# Mutations in a nanobody against an LprI domain protein

The target is the lysozyme inhibitor LprI N-terminal domain-containing protein from Erwiniaceae.

Target sequence: MDPKIVKKEADTDMTQQSVKANLQQEMLDRCEKELDALKTVSPENYRSRMTAFSELMAAANQYATIRNEMDERTTSTVDALYQYRTSRICAGISWILLKALSENGEGHR

Starting nanobody, numbered sequentially along the chain: QLQLVESGGGLVQAGGSMRLSCAASRNIGTIDVGWHRQAPGKQRELVAKILLGSTDYADSVKGRFTISRDNTKNTVYLQMNSLKVEDTAVYYCAALSLILGETYWGQGTQVTVSS

Folding the sequences together gives this model.
């Protein structure tokens, strides 16, 4: 086996896992930035959304501390559940921010 | 994956102040970041942690230490005021999230409080 070929295959596998992790992290980063913007645009919506996001992240991190001790079927399900909940909360934040900004534009007629 | 580098430690007189920094190699805004310390002959203990806007402190440092985050610099700070000799320890930065999958630790920075 050519060492260059073997290293390339191993790098490809790590790159695919790294790409998926980076995409998830980029979604969370965008979600946090949109939440910060909401603080200025709609402070009351910010407080409730920040609370929900913080509680979800805390629960996910608590799960991460025990994940290695759980069986694969359970972790597969719980991983998917947290990914779904995170996507749903982040989509809600994006929608509320867009709605608030759109209402400002309508007010300028 | 994630590298953490602590800085800011050193020698300070009791009653003094010091700020520790933990620089991360990537965005840490959604990552649970904490400061732990280990005094000679003692077990490592949590000092402070921050996740988004939520902070938590050990009882022994409440009111004296403040943890904060600057996402533009990917850095978490520990402001330590009214330092006591009992605060002498190696201070470690630690990070965890579900995406990371495991806890990442810095190399530690020595804080020595002289009387």
């Amino acid at each position: 086996m050519d060492p260059k070929i073997v290293k390339k295959e191993a790098d490809t596998d790590m790159t695919q896992q790294s790409v998926k992790a980076n995409l998830q992290q980029e979604m969370l980063d965008r979600c946090e930035k949109e939440l910060d913007a909401l603080k200025t645009v709609s402070p009351e919506n910010y407080r409730s959304r920040m609370t929900a996001f913080s509680e979800l992240m805390a629960a996910a991190n608590q799960y991460a501390t025990i994940r290695n001790e759980m069986d694969e079927r359970t972790t597969s399900t719980v991983d998917a559940l947290y990914q779904y909940r995170t996507s749903r909360i982040c989509a809600g934040i994006s929608w509320i921010l867009l709605k608030a900004l759109s209402e400002n534009g309508e007010g300028h007629r | 994956q994630l590298q953490l580098v602590e800085s800011g430690g050193g020698l300070v007189q009791a009653g003094g102040s010091m700020r520790l920094s933990c620089a991360a190699s990537r965005n840490i805004g959604t990552i649970d970041v904490g400061w732990h310390r280990q005094a000679p002959g003692k077990q490592r203990e949590l000092v402070a942690k921050i996740l988004l806007g939520s902070t938590d402190y050990a009882d022994s440092v409440k009111g004296r230490f403040t943890i904060s985050r600057d996402n533009t610099k990917n850095t978490v700070y520990l402001q330590m005021n009214s330092l006591k000799v009992e605060d002498t320890a190696v201070y470690y930065c630690a990070a965890l999230s579900l995406i990371l999958g495991e806890t990442y630790w810095g190399q530690g920075t020595q804080v020595t409080v002289s009387s």

All structures and binding effects described here are predicted, not measured.

1. Is the I31→Y variant predicted to improve on the starting nanobody? Prediction: No, it is a large step backward. I31, in the binder's CDR1 loop, has no stable contact with the target, yet with tyrosine there the binder cannot be placed confidently. No lost contact of the isoleucine explains the drop, and the starting design remains the current lead.

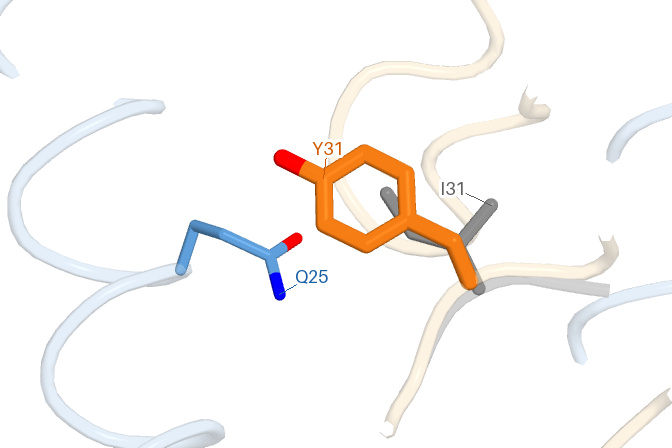
I31→Y near target Q25, with the old side chain in gray, the new one in orange and the target in blue. The close-ups each come from a single predicted structure, whose polar contacts are dashed; some don't hold up in repeat predictions, and the text doesn't count them.

2. How does predicted affinity change with L51→Y? Prediction: It falls sharply. In CDR2, L51 rests against target M57 and A58, a nonpolar patch well suited to leucine. The tyrosine design has no reliable binding orientation, perhaps because its longer, rigid ring does not fit that space. Leucine stays.

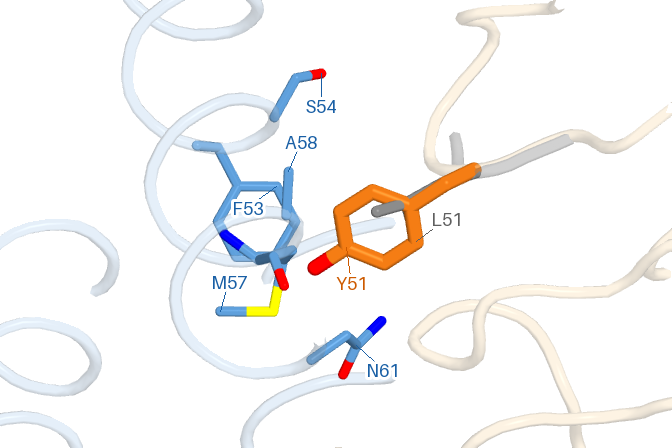
L51→Y laid onto the earlier design's pose, beside target M57, A58 and N61.

3. Is the nanobody expected to bind better with T30→F? Prediction: No, worse. T30 in CDR1 hydrogen-bonds to target Q25 and lies against target L28, E32 and F53. Phenylalanine has no hydroxyl to offer Q25, which may account for the decline, though this complex is too uncertain to show its contacts. The mutation is dropped.

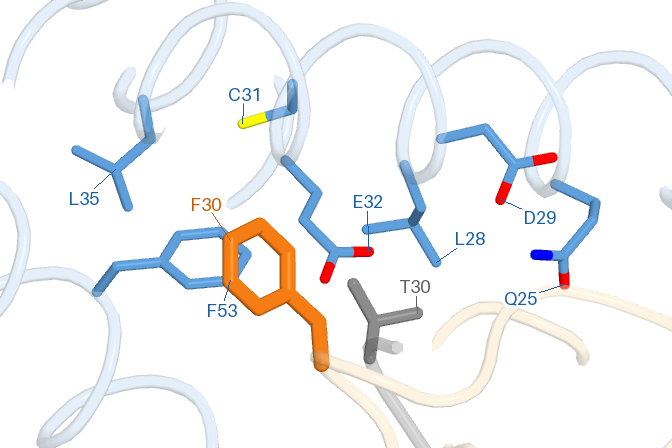
T30→F among target Q25, L28, E32 and F53.

4. After I99→N, how well is the nanobody expected to bind? Prediction: Probably far less well than before. I99 in CDR3 makes close contact with A21 and Q24 on a target helix. Asparagine is polar and probably a poor substitute for that branched hydrocarbon surface, and no dependable pose emerges with it. Isoleucine is retained.

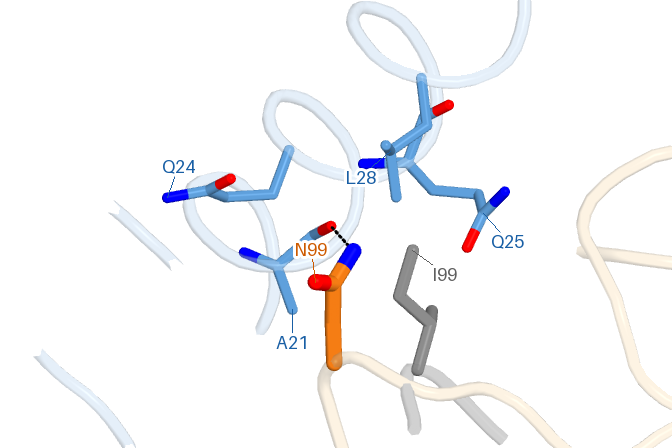
I99→N beside target A21, Q24, Q25 and L28.

5. How does G101→F alter the way the binder recognises the target? Prediction: Modelled recognition improves greatly. G101 in CDR3 only grazes target N68, whereas phenylalanine settles against target A60, Y63, R67, D79 and Y82. The two tyrosines and the alanine plausibly make a good seat for an aromatic ring. The binder also shifts: its R26 gains a salt bridge to target D29, and its T30 and D32 gain hydrogen bonds to target D29 and N61, respectively, while some packing by binder T30, L51 and L52 is lost. This design becomes the current lead.

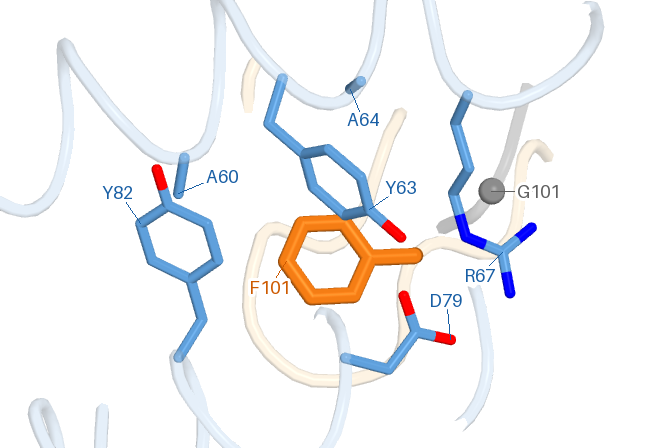
G101→F with target A60, Y63, R67, D79 and Y82.

6. With F101 in place, is the T30→F variant worth synthesizing for tighter binding? Prediction: No, it is expected to bind much worse. The ring touches target L28, C31, E32 and F53, but threonine's hydrogen bonds to target Q25 and D29 disappear. So do the salt bridge from binder R26 to target D29 and some packing by binder I31 and L51. The added bulk apparently cannot repay these losses, and T30 stays.

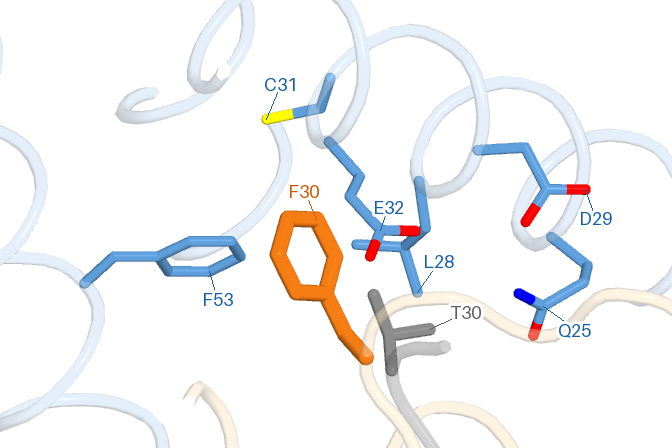
T30→F with target Q25, L28, D29, C31, E32 and F53.

7. Is the L100→P variant predicted to improve on the current lead? Prediction: No, it is a step backward. L100 in CDR3 leans on target A21 and Q24, while proline finds no lasting contact. The binder moves, gaining packing through its L52 and L96 but losing the bonds from its R26 to target N22 and D29 and from its T30 to target Q25. Proline restricts the backbone and may bend the loop unfavorably. It is not carried forward.

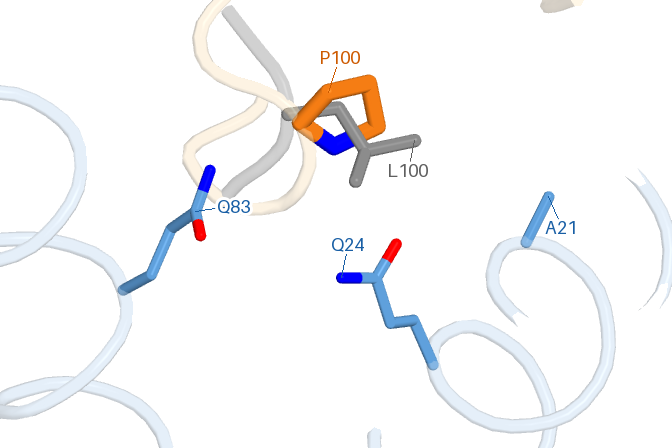
L100→P near target A21, Q24 and Q83.

8. What happens to predicted affinity with I99→Y? Prediction: It falls steeply. In the current lead, I99 nestles among target Q24, Q25, L28, Q83 and T86, and its backbone hydrogen-bonds to Q83. Tyrosine adds a hydrogen bond to Q24, but touches only Q24 and Q83 and loses the backbone bond. Binder S97, L100 and F101 also give up contacts. Together with the asparagine result, this suggests a site that favors a compact aliphatic side chain. I99 stays.

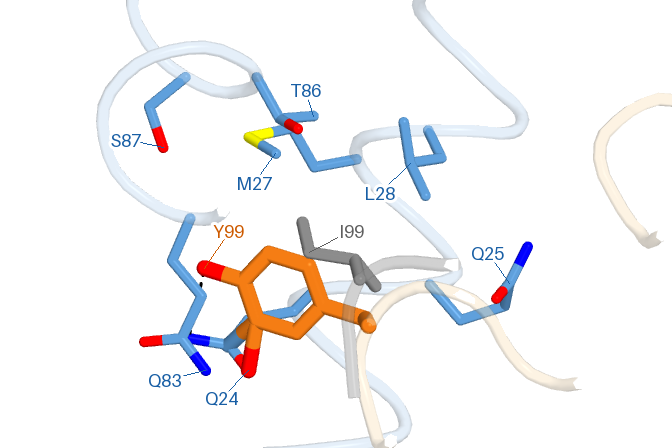
I99→Y among target Q24, Q25, L28, Q83 and T86.

9. Does the nanobody bind better with F101→P? Prediction: No, computed binding is far worse. Proline keeps none of the ring's contacts with the patch around target Y63 and Y82. The pose changes, and although some contacts form elsewhere, binder R26 loses its salt bridge and binder T30 its hydrogen bonds. The ring therefore seems to help position CDR1 as well as CDR3, and the lead keeps it.

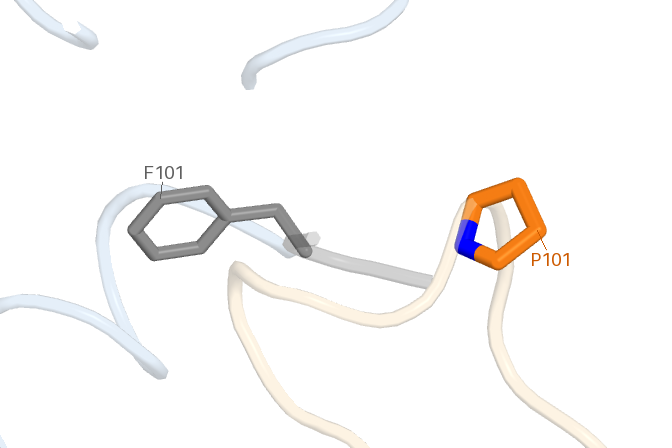
F101→P, with the earlier binder laid onto the new pose.

10. After F101→D, how well is the nanobody predicted to bind? Prediction: Probably much less well than before. No trustworthy arrangement of the complex is found. Aspartate might seem a partner for target R67, but target D79 belongs to the same patch and could repel it, and a small charged group is unlikely to replace the ring's broad packing. The lead is unchanged.

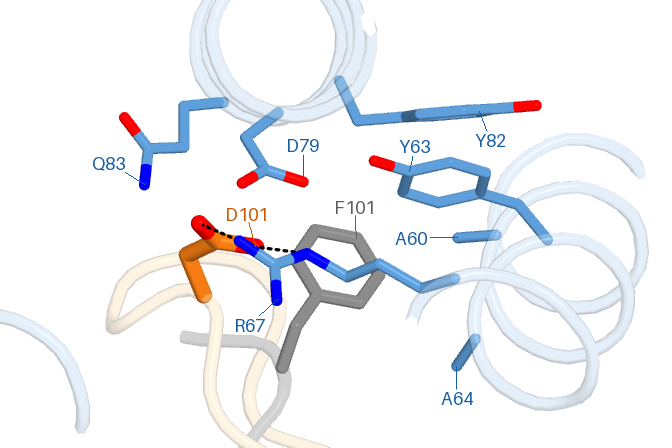
F101→D beside target Y63, R67, D79 and Y82.

11. How does L100→N affect recognition of the target? Prediction: Modelled recognition improves. Leucine offers only packing against target A21 and Q24. Asparagine still touches A21 and also hydrogen-bonds to its backbone, a likely source of the gain. Elsewhere, binder N27 gains hydrogen bonds to target D29 and E32, while binder T30 trades its bond to D29 for contact with target F53. N100 joins F101 in the current lead.

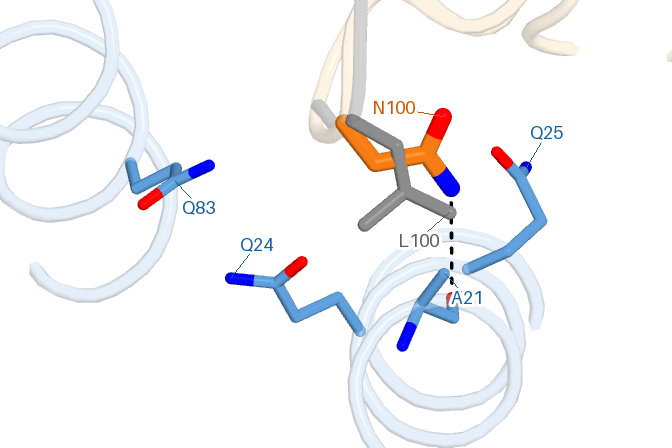
L100→N with target A21, Q24, Q25 and Q83.

12. Is the K49→H variant worth making if the goal is tighter binding? Prediction: Probably not, since predicted binding looks unchanged. K49 in CDR2 merely brushes target N61 and T65, and histidine just skims N61. Binder T30 regains its hydrogen bond to target D29 without evident benefit. Position 49 seems too peripheral for this swap to matter, and lysine is retained.

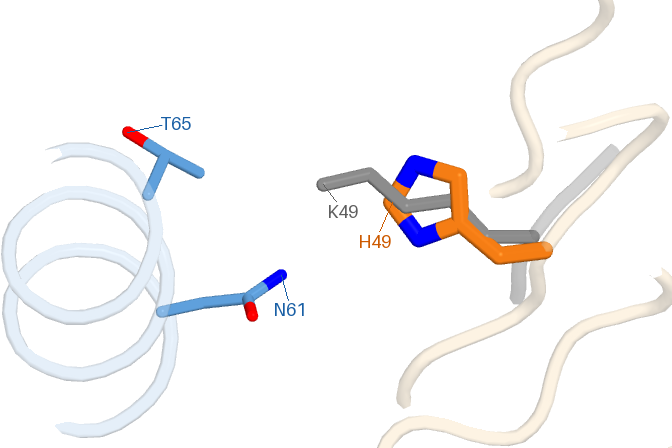
K49→H near target N61 and T65.

13. Is I31→F predicted to be an improvement on the current lead? Prediction: Yes, it is an improvement. In this lead, I31 lies against target Q25, and phenylalanine does the same. Binder N27 loses its bond to target D29 and binder T30 its contact with target F53, so the contacts alone do not explain the gain. A flat ring may cover Q25 better. Tyrosine's poor showing in design 1 could reflect either its hydroxyl or the absence of F101 and N100. F31 is carried forward.

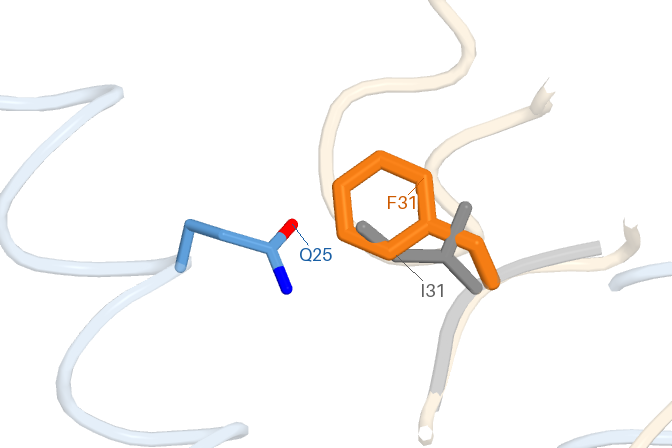
I31→F beside target Q25.

14. With F31 now next door, what change in predicted affinity follows from T30→F? Prediction: It falls. Phenylalanine keeps threonine's contacts with target L28 and E32 and reaches target F53, but forfeits the hydrogen bond to target Q25. Binder I99 also loses touch with Q25, and new contacts from binder N27, L52 and F101 do not compensate. The mutation fares poorly in all three backgrounds, suggesting that threonine's small size or hydroxyl matters. T30 stays.

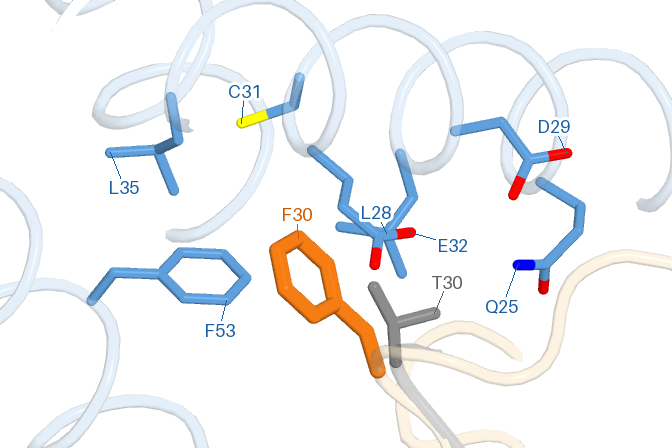
T30→F alongside target Q25, L28, E32 and F53.

15. Does F101→K make the nanobody bind better? Prediction: No, modelled binding is much worse. Of the ring's partners, lysine touches only target R67, which brings two positive charges close together. Binder I99 also loses its packing and backbone bond with target Q83. Repulsion may contribute, but glycine, proline and aspartate all do poorly here too, pointing to the missing ring as the common cause. F101 is kept.

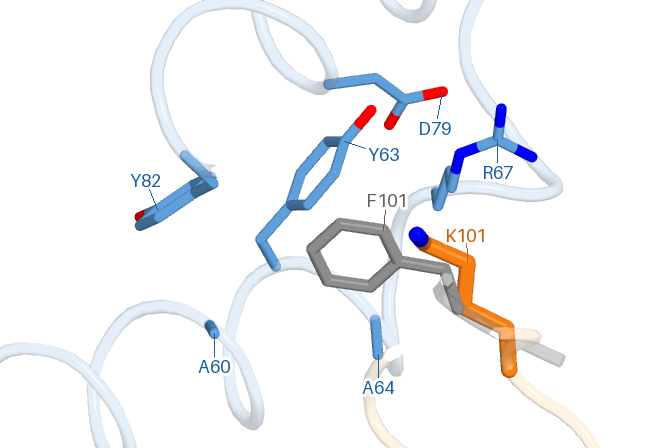
F101→K among target Y63, R67, D79 and Y82.

16. After F31→R, how well is the nanobody expected to bind? Prediction: Probably far less well than before. Arginine gives up the packing against target Q25 and forms salt bridges with target D29 and E32, while binder R26 loses its own bridge to D29. The two arginines may compete for that acid, and salt bridges often yield little once the cost of shedding water is paid. The lead keeps F31.

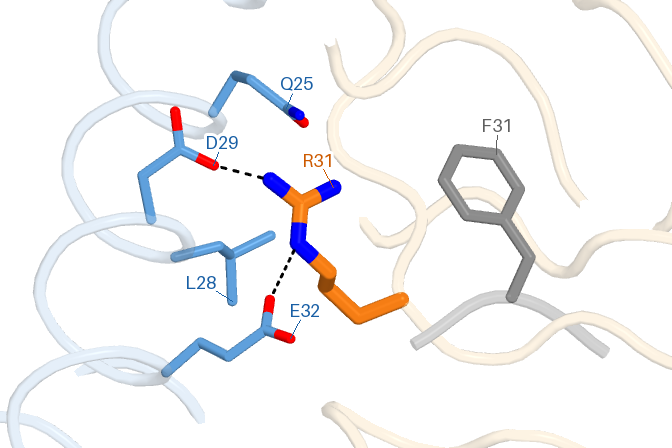
F31→R with target Q25, L28, D29 and E32.

17. How does N100→R change the way the binder recognises the target? Prediction: Computed recognition is essentially unchanged. Arginine still rests on target A21 and replaces asparagine's bond to the A21 backbone with a hydrogen bond to target N22. One polar contact appears to stand in for the other. N100 is retained.

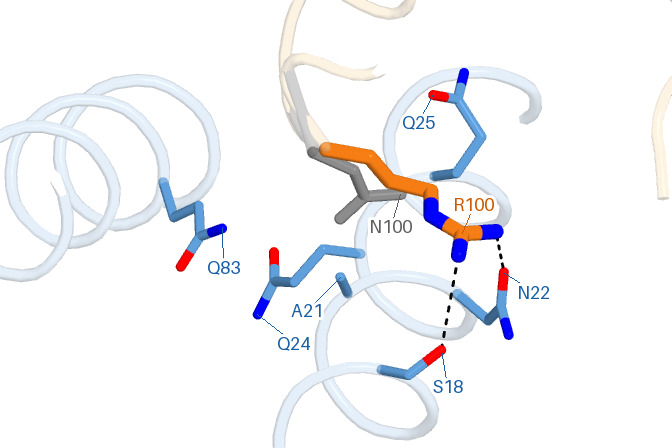
N100→R near target A21, N22, Q24 and Q25.

The best design overall is design 13, which carries I31→F/L100→N/G101→F. It has a confidently modelled interface and is predicted to bind far better than the starting nanobody.

Final sequence: QLQLVESGGGLVQAGGSMRLSCAASRNIGTFDVGWHRQAPGKQRELVAKILLGSTDYADSVKGRFTISRDNTKNTVYLQMNSLKVEDTAVYYCAALSLINFETYWGQGTQVTVSS

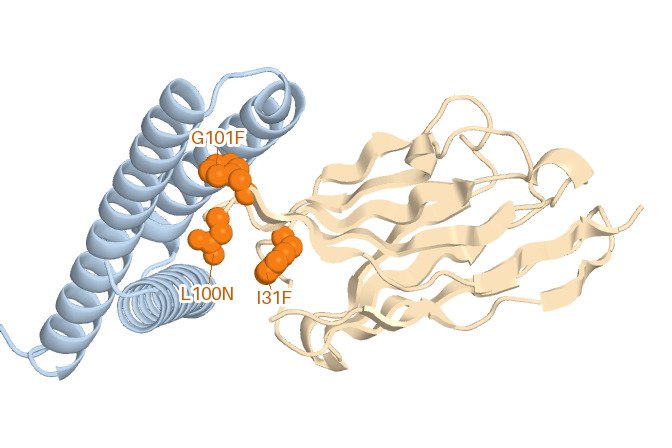
The whole final complex, with the target in pale blue, the binder in pale orange and the side chains of I31→F/L100→N/G101→F as orange spheres.

Against this target, the predictions favor a binder anchored by CDR3. Phenylalanine at 101 covers target A60, Y63, R67, D79 and Y82, while isoleucine at 99 fits among target Q24, Q25, L28, Q83 and T86. Position 100 does best with a polar side chain, asparagine or arginine, that touches target A21 and makes a hydrogen bond there or nearby.

In CDR1, the predictions favor threonine at 30 and, alongside that CDR3, phenylalanine at 31, both engaging target Q25. Binder R26, N27 and D32 add polar links to target D29, E32 and N61, respectively, and binder leucines 51, 52 and 98 cover the surface around target M57.

The predictions argue against glycine, proline or a charge at binder position 101, proline at 100, asparagine or tyrosine at 99, tyrosine at 51 and phenylalanine at 30. At 31 they disfavor arginine and, at least in the starting background, tyrosine. A new hydrogen bond or salt bridge is no guarantee of better predicted binding when it displaces contacts already in place.